# Design review: a minibinder against a TetR family regulator

The target is a TetR family transcriptional regulator from Pseudomonadota, or possibly one domain of it.

Target sequence: MPAQVPRGRPRSFDTEAAVERAMDVFWSRGYHATALPDLLQATKLSRGSLYAAFGDKHSLFLRALDRYIADALTRMDGELAARKDPVDGLRTLLAGYVDRTSGASGRRGCLLVATAMELAGRDTDVDLRIRRFFEAMEVRMAGALSRARDAGKLADGVEPSSAARILVCFVEGLRVVGKTGTTPSASQAVADALIERFIK

Starting minibinder: MDPFERAFFYYDDRFEELEEVSDDEDLLSRADSALNQLVSIIFTRGYAPEANYAEVKERMEELIEEIKELIEEIESQ

The predicted pose of the binder on its target:
Amino acid sequence: MPAQVPRGRPRSFDTEAAVERAMDVFWSRGYHATALPDLLQATKLSRGSLYAAFGDKHSLFLRALDRYIADALTRMDGELAARKDPVDGLRTLLAGYVDRTSGASGRRGCLLVATAMELAGRDTDVDLRIRRFFEAMEVRMAGALSRARDAGKLADGVEPSSAARILVCFVEGLRVVGKTGTTPSASQAVADALIERFIK
Amino acid sequence: MDPFERAFFYYDDRFEELEEVSDDEDLLSRADSALNQLVSIIFTRGYAPEANYAEVKERMEELIEEIKELIEEIESQ
């Protein structure tokens, strides 16, 4: 059961905005390296309000992971649907990843990959979210690839579910490599080379 | 709520009231710091791998006593 609202000043803040600001801190610093002062500064909450709203650091982190996943999957859905042609949808998605993994924005990496490196195998709640995220990405990409196959646009021997797994590994690999300061043109060339293997 | 959470909210509420009326900046600063330390432990303790719960518990008890003494000293003024 969550903690009661403390006596004194009534809690009056946007909980979702606080989660978003906490997500940014966890994304930048990681789970273990994020301290209470970092979260207080980012959320602009008093210590009593932060604790009353979220309970503990782990609970807040899981809400941050859930927000990241929701945002990422919504973005993927929009990118894949941006064009009628499913191949163009996949290219739009890949271009979005190239953009987000280049320059300063690329240095952030992927919160879920960073979380996997820090906590996987040691935290069941985190493990579940990591699996759910990658599976949800795969399902979306496999759907687009299946539509491309139905339109006669997939190369012979390419299986949508297998190609989707390769694409998931690739885009998350871009998130890792992008932390080193890659250029958009170099990353785009690799993305183009990959998808051309799947397309007639 | 467990006893440490109850103690934190109890003293944090009293501290907030004292901030509004006390001019003893040194005592207020020390109480604020001890409250921050206590809540940092409470906020993070649930996922510490194990090892030294007795030490963590003892540290929280020490902080609560320090906070109590500081709060009561401010109130006595």

All structures and changes in binding described here come from computation, not measurement.

## Trial 1: F43M

For F43M, predicted binding is about unchanged relative to the starting design. The start has no reliable placement on the target, so Phe43 offers no contacts for comparison. Met43, in the binder's second helix, rests against target Leu50, Tyr51 and Asp56, and its backbone hydrogen bonds to that of Lys57. The substitution is not kept.

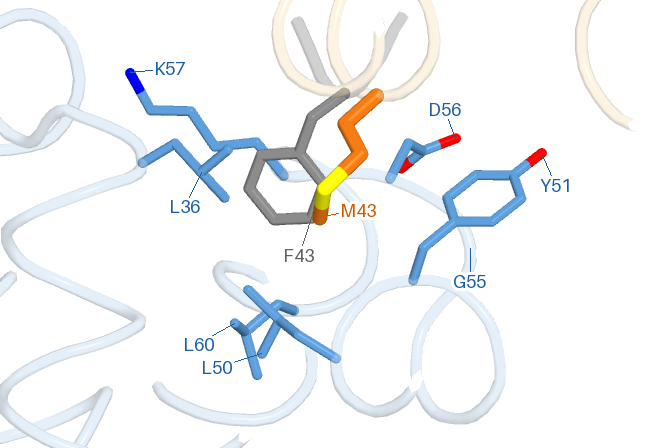
F43M, with the old side chain in gray, the new one in orange and target residues, including Leu50, Tyr51, Asp56 and Lys57, in blue. In every panel, a dashed line is a polar contact in that particular model; the discussion ignores those that don't recur across predictions.

## Trial 2: E5G/D12A

For binding to the target, E5G/D12A is predicted to be roughly neutral. It removes two acidic side chains from the binder's first helix. Neither design can be placed with confidence, so the tie says little about either position. The start remains the best design so far.

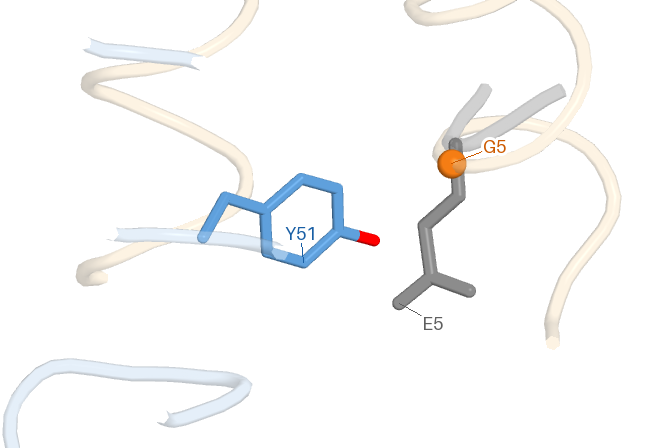
E5G beside target Tyr51.

## Trial 3: F8S/D12Q

With F8S/D12Q in place, the binder is expected to underperform the start. The first helix gives up an aromatic ring and a negative charge, but without a trustworthy pose on either side, no contact explains the decline. Both substitutions are dropped.

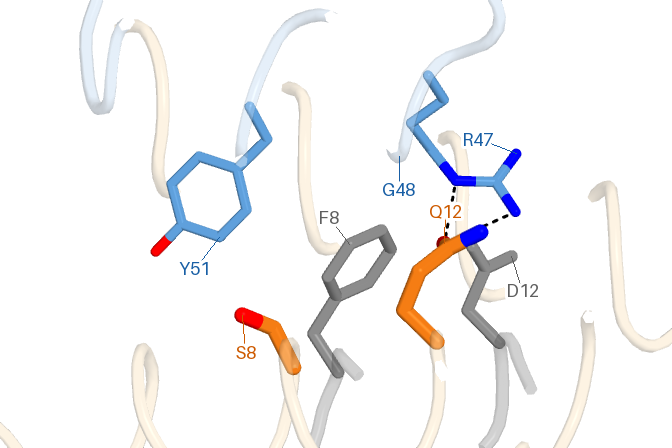
F8S/D12Q near target Arg47, Gly48 and Tyr51.

## Trial 4: I42L

On this prediction, I42L would make binding far stronger. The binder now has a well-defined pose, with Leu42 of the second helix lying against target Tyr51. Leucine branches farther from the backbone than isoleucine and generally suits helices better, which may help seat this helix on the target. This variant becomes the best design so far.

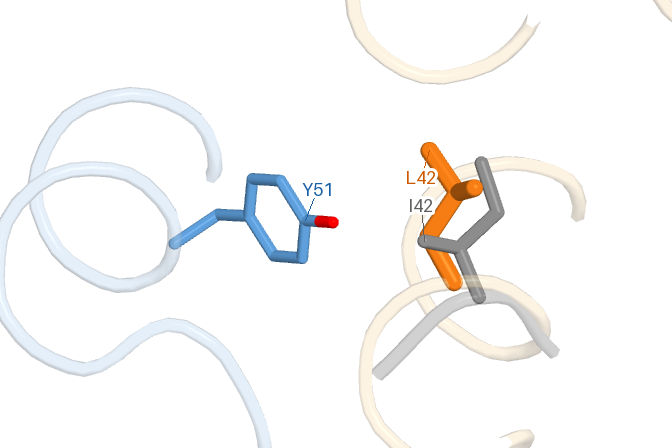
I42L beside target Tyr51.

## Trial 5: D32E/N36V/T44D

For D32E/N36V/T44D, computed binding is greatly weakened relative to the best design so far. Beforehand, binder Asp32 forms a salt bridge with target Arg47, Asn36 hydrogen bonds to the same arginine, and Thr44 touches target Lys57. The variant has no dependable pose and is dropped. Disturbing the polar partners of Arg47 is a plausible cause, though the three effects cannot be separated.

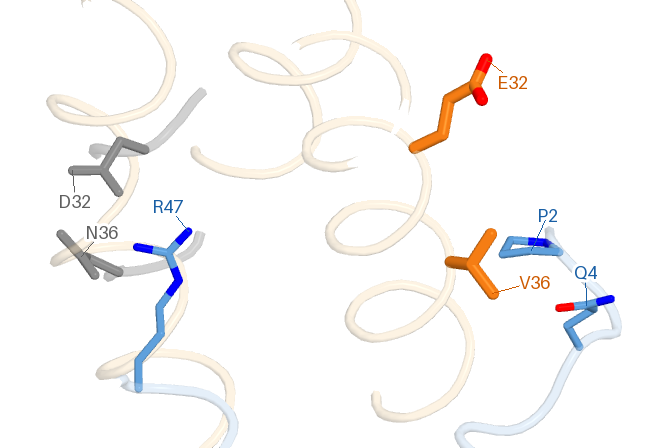
D32E/N36V laid onto the earlier design's pose, near target Pro2, Gln4 and Arg47.

## Trial 6: Y11M/D12W

Y11M/D12W is predicted to be highly detrimental to binding. Binder Tyr11 has no consistent partner, whereas Asp12 forms salt bridges with target Arg9 and Arg47. A bulky, neutral tryptophan cannot replace those charge pairs, which may be why the pose becomes uncertain, although Y11M could contribute. Neither is kept.

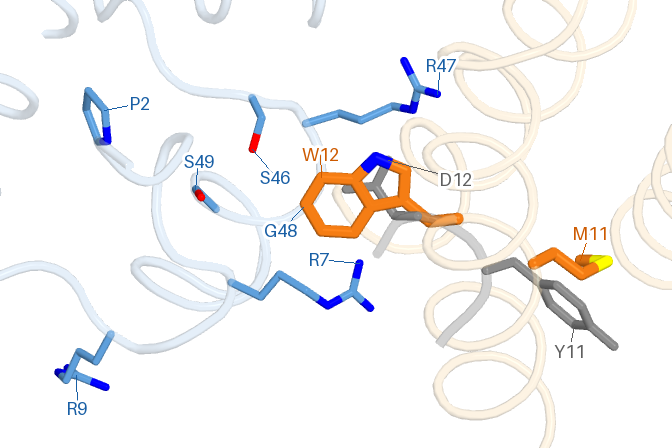
Y11M/D12W with target residues including Arg7, Arg9 and Arg47.

## Trial 7: E5S/F15Y

With E5S/F15Y in place, the binder is predicted to outperform the best design so far, and both substitutions are carried forward. Binder Ser5 touches and hydrogen bonds to target Tyr51, as Glu5 does. Tyr15, like Phe15, only grazes target Arg47. These similar contacts do not explain the gain or show which substitution supplies it.

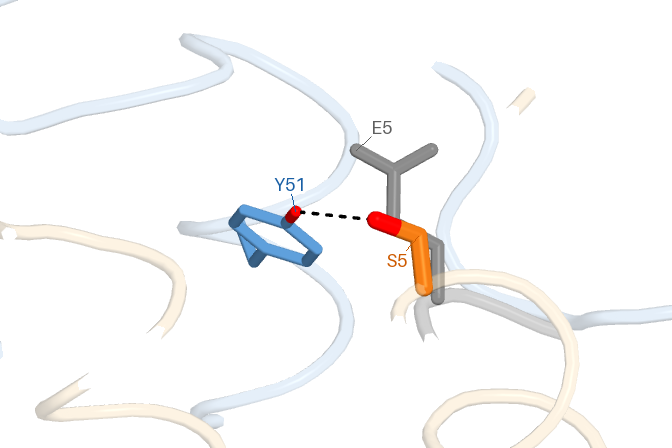
E5S beside target Tyr51.

## Trial 8: Y10L/F43Q

As modelled, Y10L/F43Q would make binding far weaker. Binder Tyr10 makes no persistent contact, but Phe43 nestles among target Leu36, Leu50, Tyr51, Gly55, Asp56, Lys57 and Leu60, with a backbone hydrogen bond to Lys57. The variant cannot be reliably placed and is dropped. Polar glutamine probably suits this leucine-rich pocket poorly, though its effect is not isolated.

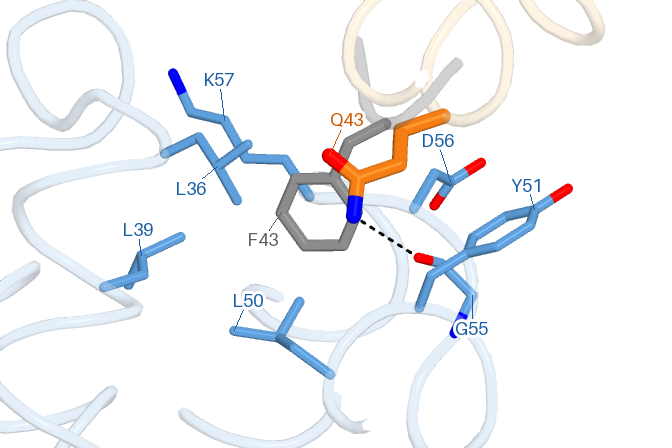
F43Q among target residues including Leu36, Leu39, Leu50 and Lys57.

## Trial 9: L42I

For L42I, predicted binding is sharply weakened relative to the best design so far, so Leu42 stays. Both isomers lie against target Tyr51, and contacts alone do not explain the difference. The result mirrors trial 4, supporting the inference that side-chain shape or helix preference matters here beyond simple hydrophobicity.

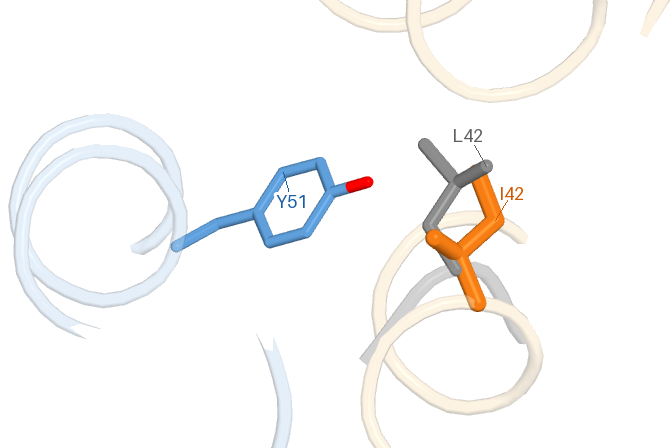
L42I beside target Tyr51.

## Trial 10: F9E/F43M/Y47E

For computed binding, F9E/F43M/Y47E is about neutral, and it is not adopted. Binder Phe9 covers target Gly48, Tyr51 and Ala52, while Glu9 only brushes Arg9 and Tyr51. Met43 keeps the backbone hydrogen bond to target Lys57 but reaches less of the pocket. Glu47 retains the contact of Tyr47 with target Tyr31 and adds a hydrogen bond. Gains may offset losses, or each change may matter little.

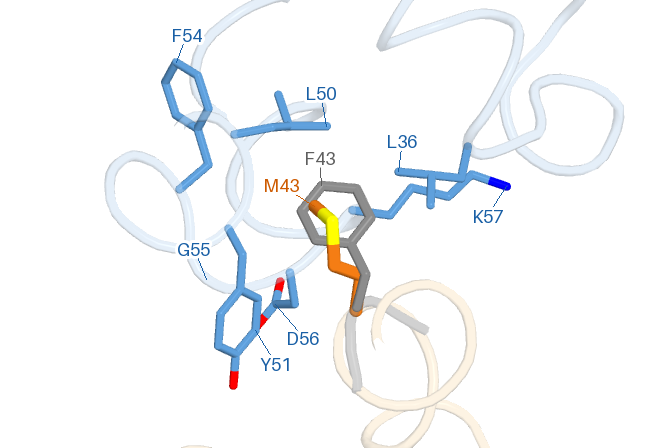
F43M among target residues including Leu50, Tyr51, Asp56 and Lys57.

## Trial 11: R14K/G46D/Y47P

With R14K/G46D/Y47P in place, the binder is expected to roughly match the best design so far. Binder positions 14 and 46 have no stable target contact before or after, and Pro47 gives up the packing of Tyr47 against target Tyr31. That packing therefore seems dispensable, at least in this combination. None of these substitutions is kept.

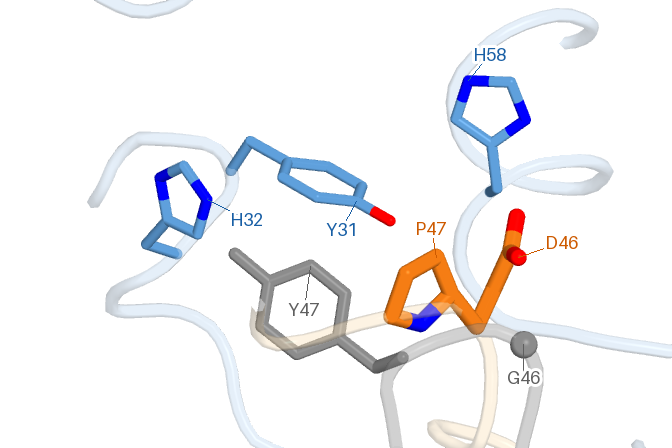
G46D/Y47P near target Tyr31, His32 and His58.

## Trial 12: F43Y

On this prediction, F43Y would make binding much weaker, so Phe43 stays. Binder Tyr43 keeps the backbone hydrogen bond to target Lys57 and reaches Leu39, but loses Tyr51 and Leu60. Binder Thr44 also parts from Lys57. New salt bridges from binder Asp12, Asp13 and Glu16 to target Arg9 do not make up the loss. Since methionine is tolerated at position 43, the likely problem is fitting a polar hydroxyl into a hydrophobic pocket.

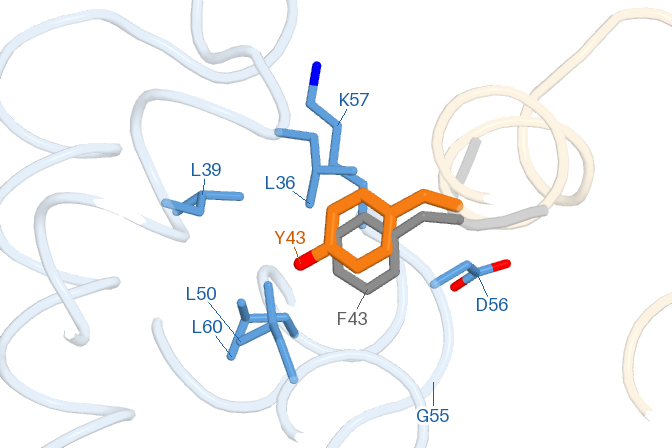
F43Y among target residues including Leu36, Leu39, Leu50, Lys57 and Leu60.

## Trial 13: A31V/Y47D/P49D

For A31V/Y47D/P49D, predicted binding is improved relative to the best design so far, and all three are carried forward. Binder Asp47 still touches target Tyr31 and adds a hydrogen bond to it. Position 31 in the second helix and position 49 in the following loop have no regular target partners in either design, while Phe43 trades target Tyr51 for Leu39. The hydrogen bond may help, but Glu47 makes one in trial 10 without a net gain, and no single substitution can be credited.

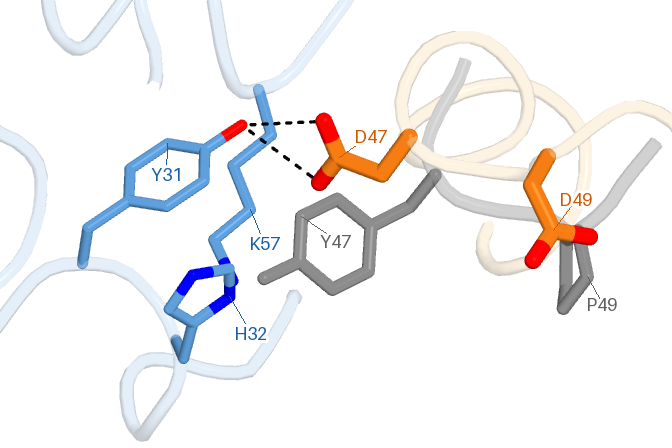
Y47D/P49D near target Tyr31, His32 and Lys57.

## Trial 14: S5R

S5R is predicted to be essentially neutral for binding, and Ser5 stays. Binder Arg5 still leans on target Tyr51 but lacks the hydrogen bond, and Phe43 switches from target Leu39 back to Tyr51. The hydrogen bond at position 5 thus appears optional.

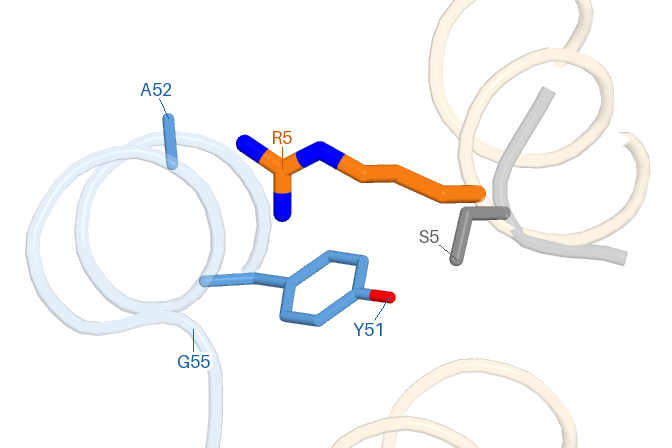
S5R near target Tyr51, Ala52 and Gly55.

## Trial 15: D32Y/L35W

With D32Y/L35W in place, the modelled binder falls far short of the best design so far. Binder Asp32 pairs with target Arg47 and Leu35 lies against it, whereas neither aromatic replacement holds a target contact. The pose shifts, and binder Ser5, Phe8 and Phe9 lose their packing against target Tyr51, Arg47 and Gly48, respectively.

In exchange, binder Asn36 packs against target Arg47, Phe43 regains target Tyr51, and Asp47 forms a salt bridge with target Lys57. Added bulk, lost charge or both may unseat the binder. The pair is dropped.

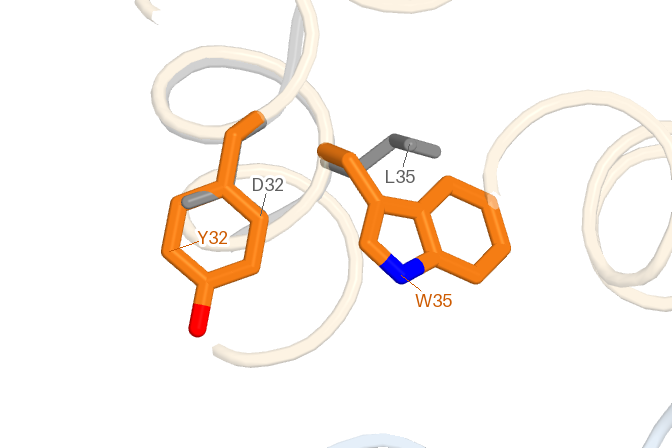
D32Y/L35W with the old binder laid onto the new pose and no target residue near enough to draw.

## Trial 16: T44E

As computed, T44E would make little difference to binding. Binder Glu44 preserves the contact of Thr44 with target Lys57 and adds a salt bridge. The cost of desolvating and ordering two flexible, charged side chains may cancel the benefit. Thr44 stays.

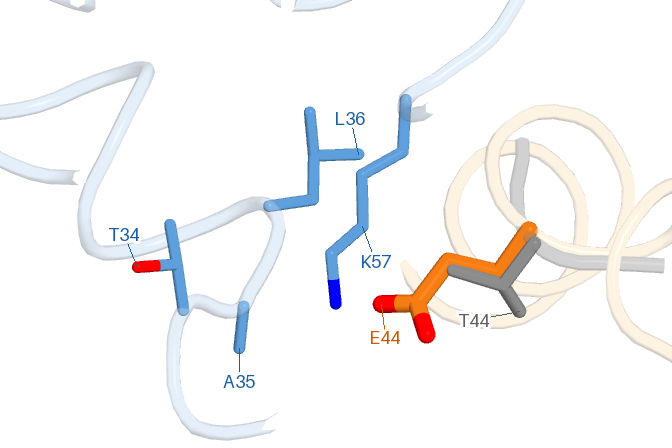
T44E near target Thr34, Ala35, Leu36 and Lys57.

## The best design overall

The variant from trial 13 ranks highest. It differs from the start by E5S/F15Y/A31V/I42L/Y47D/P49D, has a confidently modelled interface and is predicted to bind far better.

Final sequence: MDPFSRAFFYYDDRYEELEEVSDDEDLLSRVDSALNQLVSILFTRGDADEANYAEVKERMEELIEEIKELIEEIESQ

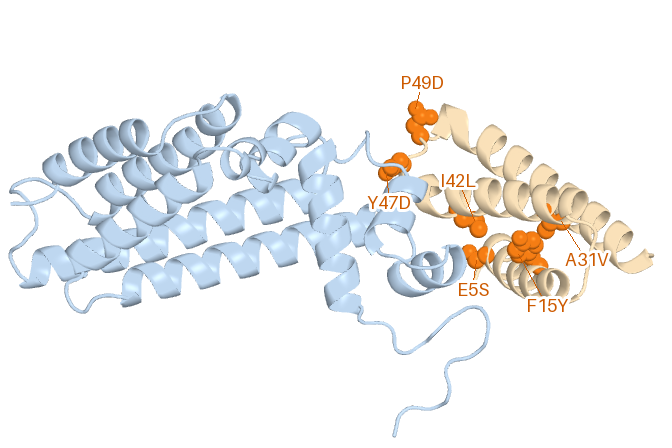
The final complex, with the target in pale blue, the binder in pale orange and side chains that differ from the start as orange spheres.

## What this target wants from a binder

The predictions favor carefully shaped hydrophobic residues on the binder's second helix. Position 42 wants leucine against target Tyr51, the only preference tested in both directions. Position 43 wants a nonpolar side chain in the pocket lined by target Leu36, Leu39, Leu50 and Leu60, with its backbone bonded to Lys57. Phenylalanine serves, and methionine appears tolerated. Binder Phe8, Phe9 and Val39 extend the packing around target Tyr51, although none is tested alone.

The predictions also favor acidic and polar partners around target Arg47: salt bridges from binder Asp12 and Asp32 and a hydrogen bond from Asn36, with Leu35 packed alongside. This evidence comes from combined substitutions, so it supports the group more than any member. Binder positions 5, 44 and 47 are more permissive, and an extra polar contact there does not reliably improve predicted binding.

The changes to avoid are isoleucine at binder position 42, polar groups at 43, even the hydroxyl of tyrosine, and probably bulky aromatics at 12, 32 and 35 in place of the residues that surround target Arg47.